# A nanobody against archaeal Gar1

The surface to be covered is a patch of strands and flanking loops on Gar1, an H/ACA RNA-protein complex protein from a Hadesarchaea archaeon. All structures and binding effects described here come from computational prediction, with no laboratory measurement behind them.

Target sequence: MKAAGKLLHVTPTGGICKFEIEPRMGQPVLDREGRRIGNVTDIFGPVKHPYVKIKPAKGIQLKELVGKSVFV

Starting nanobody: QVQLQESGGGLVQPGGSLRLSCAASGSSGKILAMGWYRQDPGKGRELVALIDEGGYITYAGSVKGRFTISRDNAKNTVYLEMSSLKPEDTAVYYCNAEYDMGYSDDERFWGQGTQVTVSS

In silico complex, binder last:
């Protein structure tokens, strides 16, 4: 897996990340330990550095991950 | 009660190949993801490969191009084809399955582990 970006903040509908790469819809997003933390549900903004919304995986508290790197 | 049965580990020389299997049983819950993790003595578990219900695959950078994960949904079984094995791949390999059980918060299950040793 490789570093994709960071989790910026959490909304009621999911986590908002800023990516340095372009993901695909539905793609699993992981923490540094390789745990699946969610999947991509929306991609918007600049093509090269998109904003990415993720739906949290069951049992994941995205608020604890704000400011941390996310991986694909 | 979920059980994960791993098999296929062993001793191989550098450059060799192994195929790991992991069969999940004991639940009618939906499998959301299955994968392989490995652990060196004295270290935490690290991701090797993950495949989710949509067929999306993630590899650790250290194994990309050498290892292939696949899944047989009819058998609830995940496979790891390992080729071009290196001494650095020596570890206990653990299967993991993530379920949607509906009623329970306990949704991630681990196998017992299978030893892979790569040594000349």
């Amino acid at each position: 897996m490789k570093a994709a970006g960071k989790l910026l903040h959490v909304t009621p509908t999911g986590g908002i990340c800023k990516f340095e790469i372009e993901p695909r819809m539905g793609q699993p997003v992981l923490d540094r330990e390789g745990r699946r933390i969610g999947n991509v549900t929306d991609i918007f903004g600049p093509v090269k550095h998109p904003y990415v919304k993720i739906k949290p995986a069951k049992g994941i508290q995205l608020k604890e991950l704000v400011g941390k790197s996310v991986f694909v | 009660q979920v059980q994960l049965q791993e098999s296929g580990g062993g001793l191989v020389q550098p450059g060799g190949s192994l195929r790991l299997s992991c069969a999940a049983s004991g639940s009618s819950g939906k499998i959301l993801a299955m994968g392989w993790y490995r652990q060196d003595p004295g270290k935490g578990r690290e991701l090797v490969a993950l495949i989710d219900e949509g067929g999306y695959i993630t590899y650790a950078g250290s194994v990309k191009g050498r290892f292939t994960i696949s899944r047989d949904n009819a058998k609830n079984t995940v496979y790891l084809e390992m080729s071009s094995l290196k001494p650095e791949d020596t570890a206990v390999y653990y299967c993991n399955a993530e379920y949607d059980m509906g009623y329970s918060d306990d949704e991630r299950f681990w196998g017992q582990g299978t030893q892979v040793t790569v040594s000349s």

The strands contribute target residues G26, Q27, P28, L30, N39 and V72, and the loops supply M1, R24, M25, E33 to R36 and A57 to G59. Numbering runs sequentially along each chain, without an antibody scheme. Every swap is in the nanobody, and each design is built on and compared with the best design so far.

## The three binding loops

The starting nanobody has no reliably predicted position on Gar1, so its residues have no known partners. The first design carries A33→L/Y59→F, in CDR1 and CDR2. Predicted affinity falls. The binder still cannot be placed, and no contact explains the loss.

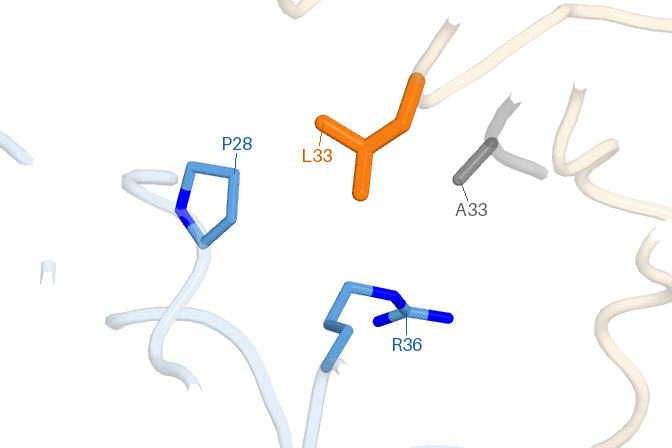
A33→L near target P28 and R36, with the old side chain gray, the new one orange and target residues blue. Each close-up shows one of several predicted models, with close polar atoms joined by dashes; a bond that most other predictions lack is treated as absent in the text.

D105→P replaces a CDR3 aspartate that likewise has no established partner. The modelled interaction gets weaker. The pose remains uncertain, leaving the cause open.

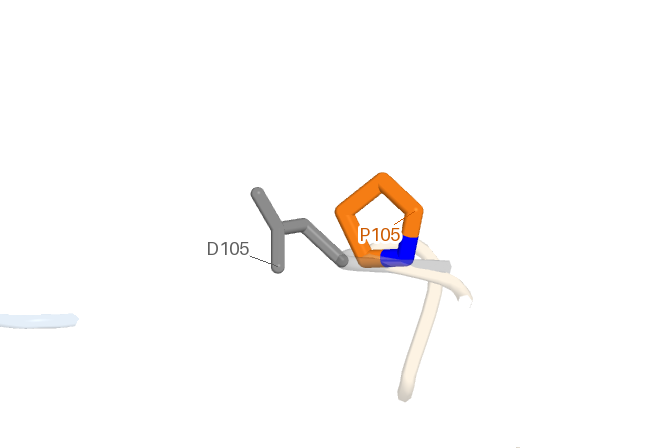
D105→P, with the old binder laid onto the new pose and no target residue close enough to draw.

Y56→F/D106→N removes a hydroxyl from CDR2 and a charge from CDR3, again in the unplaced starting binder. Predicted affinity rises sharply, and both swaps are kept. A defined complex appears: F56 lies against target R24, G26, Q27 and P28, while N106 rests on target K58 and shares a backbone hydrogen bond with it. A phenyl ring plausibly suits the flat surface of glycine and proline, but the two swaps cannot be credited separately.

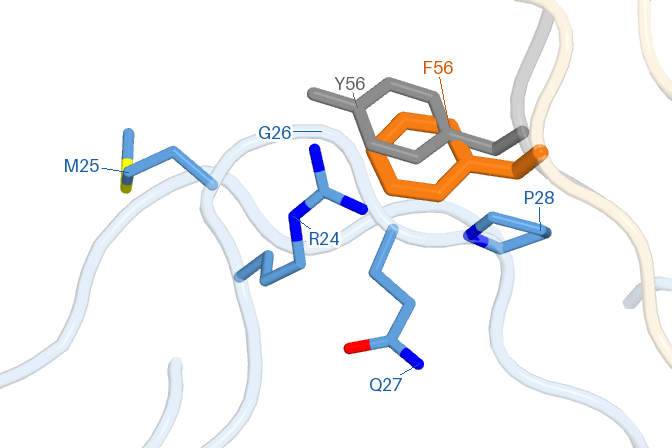
Y56→F with target R24, M25, G26, Q27 and P28.

D105→P is tried in this new setting, where the aspartate sits against target G59. Predicted affinity increases, and the proline is carried forward. It only grazes target K58 and G59, so it may act by stiffening the loop. Since the same swap scored worse earlier, any such benefit seems to depend on the rest of the binder.

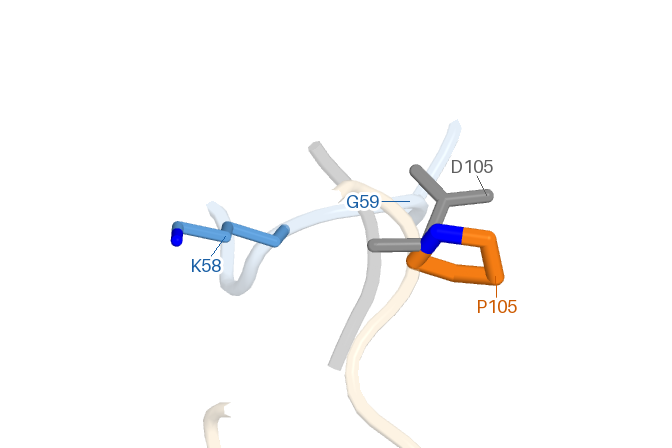
D105→P with target K58 and G59.

## CDR2 and its neighbours

Y59→R changes a residue whose backbone hydrogen-bonds to the backbone of target M1. The design is far inferior by the score. That bond survives, so the contacts do not account for the loss. The tyrosine side chain may support the nanobody's own structure.

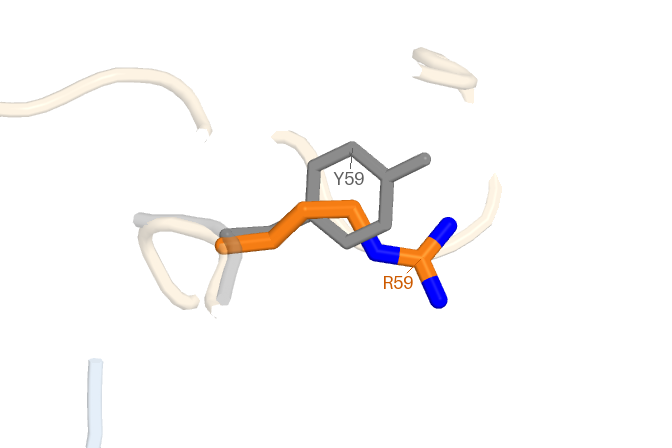
Y59→R, with no target residue close enough to draw.

G54→R adds a long, charged side chain where glycine has no steady partner. Predicted affinity is essentially unchanged, and the glycine stays. R54 just brushes target G26, and framework L47 gains contact with target M1. Position 54 seems to be a tolerant spot at the rim.

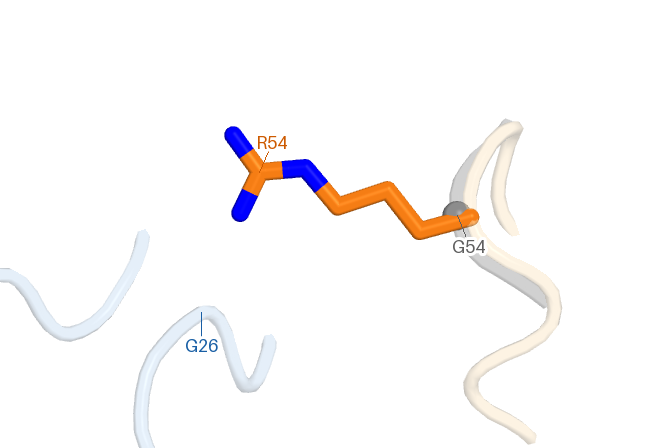
G54→R with target G26.

D52→L replaces an aspartate lying against target P28. The modelled interaction becomes much weaker, and the binder loses its defined position. Leucine might seem a natural partner for proline, but a small polar group may be needed here to shape CDR2 or to suit the nearby polar residues.

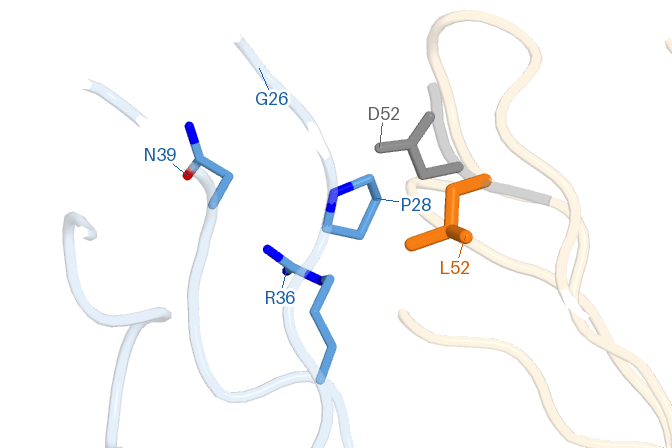
D52→L with target G26, P28, R36 and N39.

G54→R/E107→R alters two residues without steady target contacts, the second in CDR3. Predicted affinity decreases. R54 again skims target G26, and R107 finds no partner. Because G54→R alone is neutral, suspicion rests on the charge reversal at 107, which may be unwelcome near a target rich in arginine and lysine.

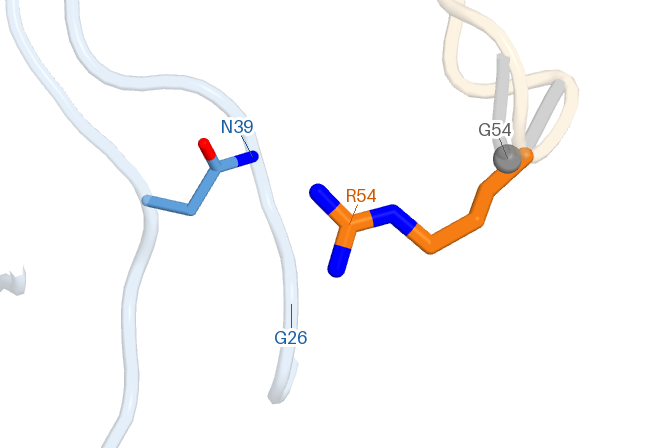
G54→R with target G26 and N39.

## CDR3 and the basic loops of Gar1

In Y59→F/D100→W, the tyrosine has its backbone bond to target M1 and the aspartate forms a salt bridge with target K58. Predicted affinity falls steeply. No dependable pose remains. Tryptophan cannot replace the charge pair, a likely cost, though the swap at 59 may contribute.

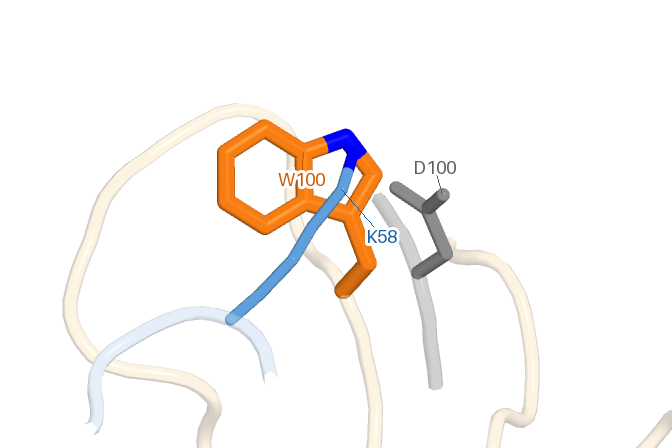
D100→W with target K58.

Y59→F/S104→H makes the same tyrosine swap and replaces a serine that hydrogen-bonds to the backbone of target G59. By the score, this design is greatly inferior. Its placement is uncertain too. Histidine may be too bulky for the serine's niche, yet every design that changes Y59 has scored worse, so the lost hydroxyl could also matter.

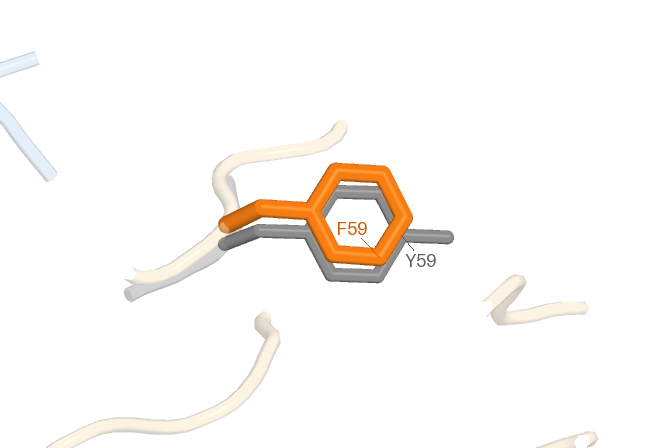
Y59→F, with no target residue close enough to draw.

G102→D/R108→W changes a glycine that lightly touches target K58 and an arginine that lies along target R35, despite their like charges, and hydrogen-bonds to the backbone of target R36. The modelled interaction gets far weaker, with no settled pose. An acid near lysine looks attractive, but the loop may need glycine's flexibility, and tryptophan may not reproduce the arginine's contacts.

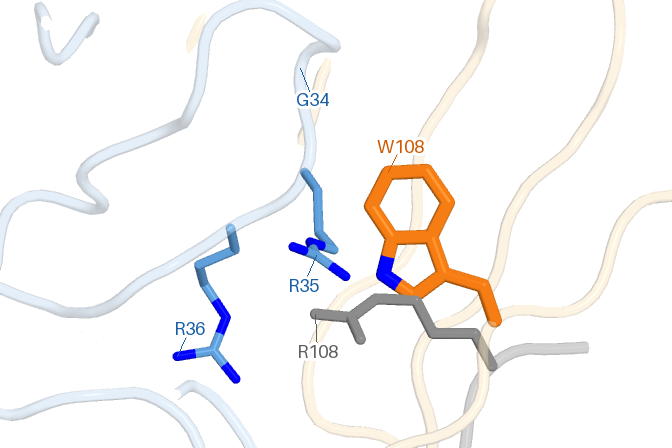
R108→W with target G34, R35 and R36.

E98→I/R108→L puts hydrophobic residues in place of that arginine and of a glutamate salt-bridged to target R36. Predicted affinity decreases greatly. The complex is no longer well defined, probably because neither new side chain can offer a charge or hydrogen bond to this polar loop.

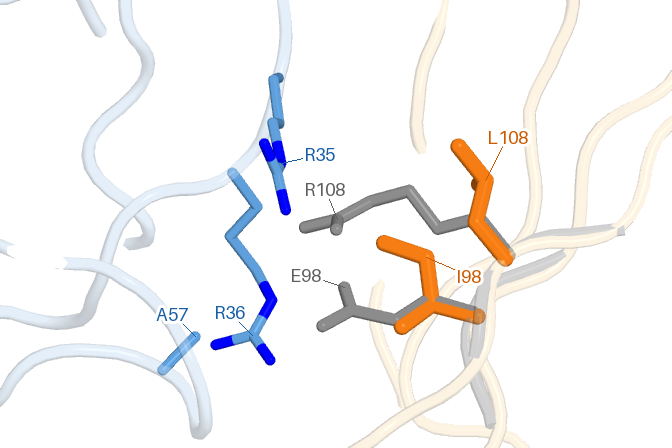
E98→I/R108→L laid onto the earlier design's pose, with target R35, R36 and A57.

N106→S/R108→K is chemically milder, changing the asparagine on target K58 and the arginine beside target R35. Predicted affinity falls a long way, and the pose is again unresolved. Serine offers less surface than asparagine, and lysine lacks the flat guanidinium group that lets arginines stack. Either difference could be responsible.

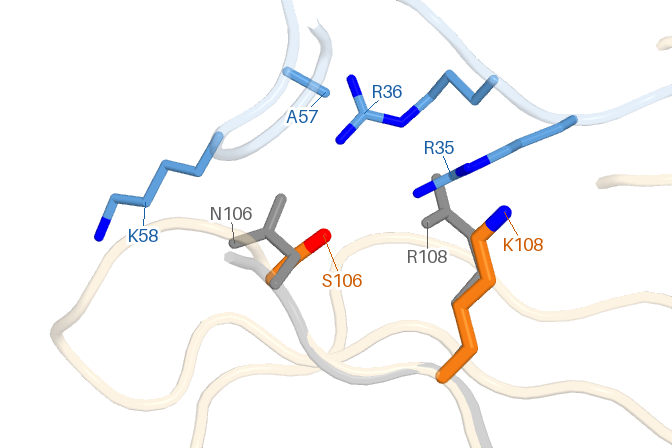
N106→S/R108→K laid onto the earlier design's pose, with target R35, R36, A57 and K58.

## The patch around M1 and the loop around K58

T58→V/Y103→D changes a CDR2 threonine touching target M1 and L30, and a CDR3 tyrosine that just reaches target K58. The modelled interaction gets stronger, and both swaps are retained. V58 keeps the threonine's partners and adds target V72, as might be expected when a methyl replaces a hydroxyl in a nonpolar patch. D103 has no steady contact, but binder G102 gains a backbone hydrogen bond to target K58 and P105 settles against target G59. The gain could come from either site.

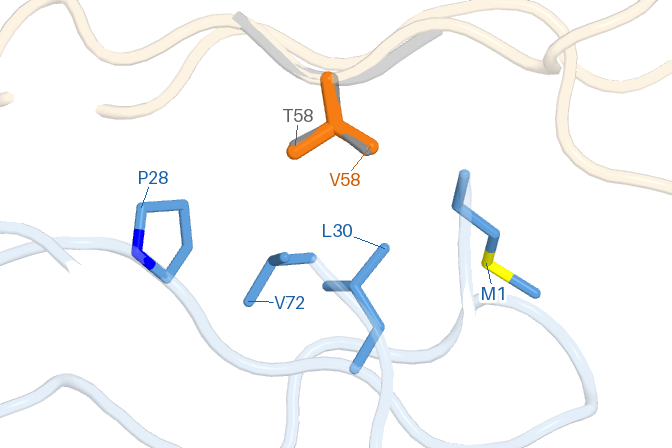
T58→V with target M1, P28, L30 and V72.

G102→Q/N106→M replaces two residues that hydrogen-bond to target K58 through their backbones. This design is much inferior by the score and cannot be placed reliably. Backbone bonds depend on loop shape, which glycine and asparagine may support through their ability to adopt unusual turns.

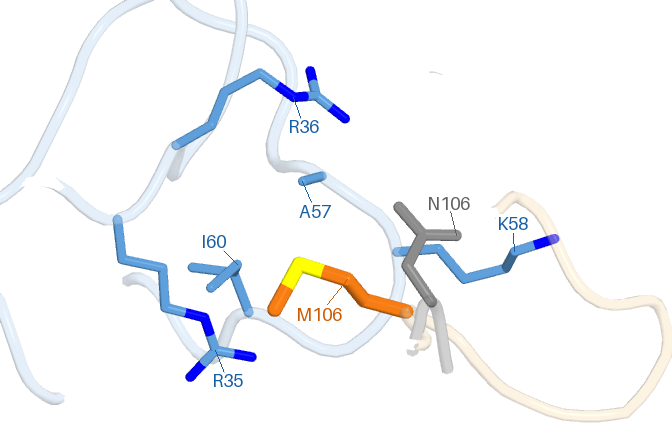
N106→M laid onto the earlier design's pose, with target R35, R36, A57, K58 and I60.

V58→I/E98→Y enlarges the valine against target M1, L30 and V72 and replaces the glutamate paired with target R36. Predicted affinity decreases steeply, and the pose becomes uncertain. Losing the salt bridge is a plausible cause, in keeping with the earlier design carrying E98→I, although isoleucine might also crowd its patch.

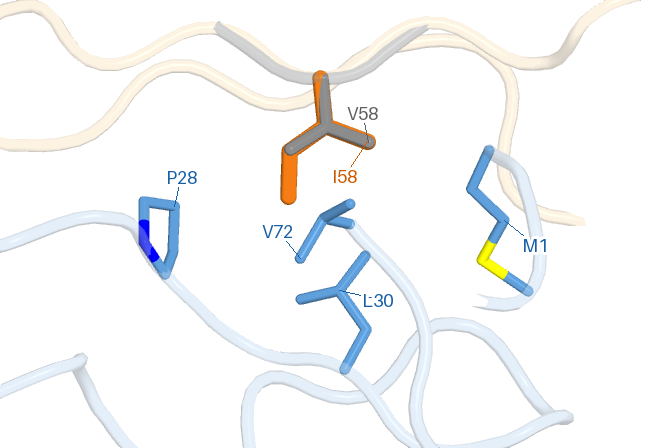
V58→I laid onto the earlier design's pose, with target M1, P28, L30 and V72.

G102→L/S104→N changes the glycine bonded to target K58 and a serine that now only grazes that lysine. The modelled interaction gets much weaker. Both new residues touch the lysine only lightly. Binder N106 loses its backbone bond to it, P105 leaves target G59, and D52 leaves target P28. New hydrogen bonds join binder D52, M101 and R108 to target N39, K58 and R36 respectively, but the rearranged interface apparently fits less well.

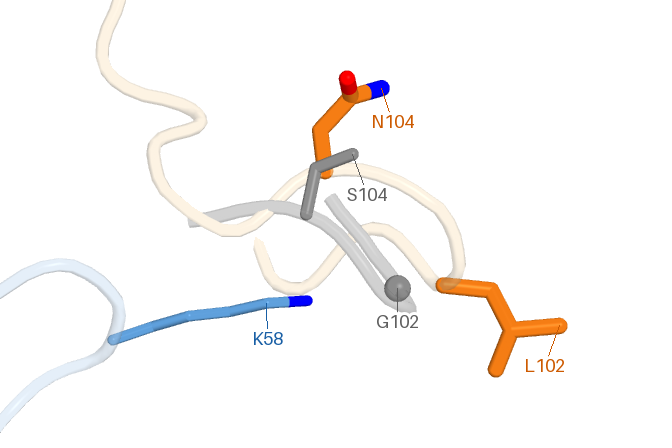
G102→L/S104→N with target K58.

## The assembled interface

The best design overall carries Y56→F/T58→V/Y103→D/D105→P/D106→N. Its predicted affinity is far above that of the start, and its interface is modelled with confidence.

Final nanobody: QVQLQESGGGLVQPGGSLRLSCAASGSSGKILAMGWYRQDPGKGRELVALIDEGGFIVYAGSVKGRFTISRDNAKNTVYLEMSSLKPEDTAVYYCNAEYDMGDSPNERFWGQGTQVTVSS

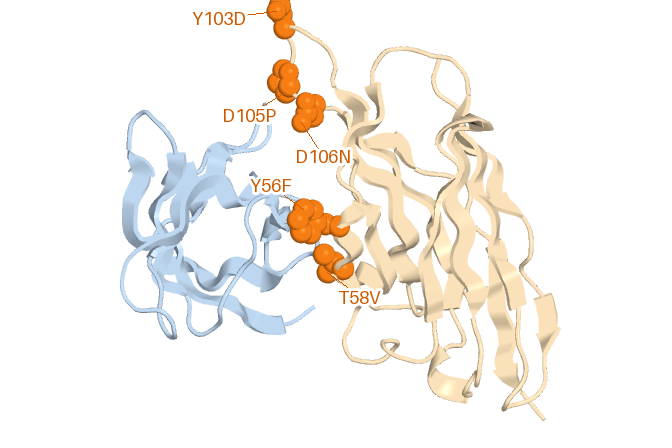
The final complex, with the target pale blue, the binder pale orange and side chains that differ from the start as orange spheres.

On the strand side, the predictions favor a phenyl ring at binder position 56 over target G26 to P28, and a compact nonpolar residue at 58 against target M1, L30 and V72. They favor keeping D52 beside target P28 and Y59 with its backbone bond to target M1. The framework also takes part, with L47 on target M1 and Y37 hydrogen-bonded to the backbone of target G34.

Against the basic loops, they favor acids at binder positions 98 and 100, paired with target R36 and K58, and arginine at 108 alongside target R35. Binder G102, P105 and N106 appear to shape CDR3 around target K58 and G59.

The predictions argue against leucine at 52, arginine at 59 and probably arginine at 107. They also disfavor designs that replace the salt-bridging acids or R108, or that add bulk at 102 and 104, though these warnings rest on paired swaps whose individual effects are unknown.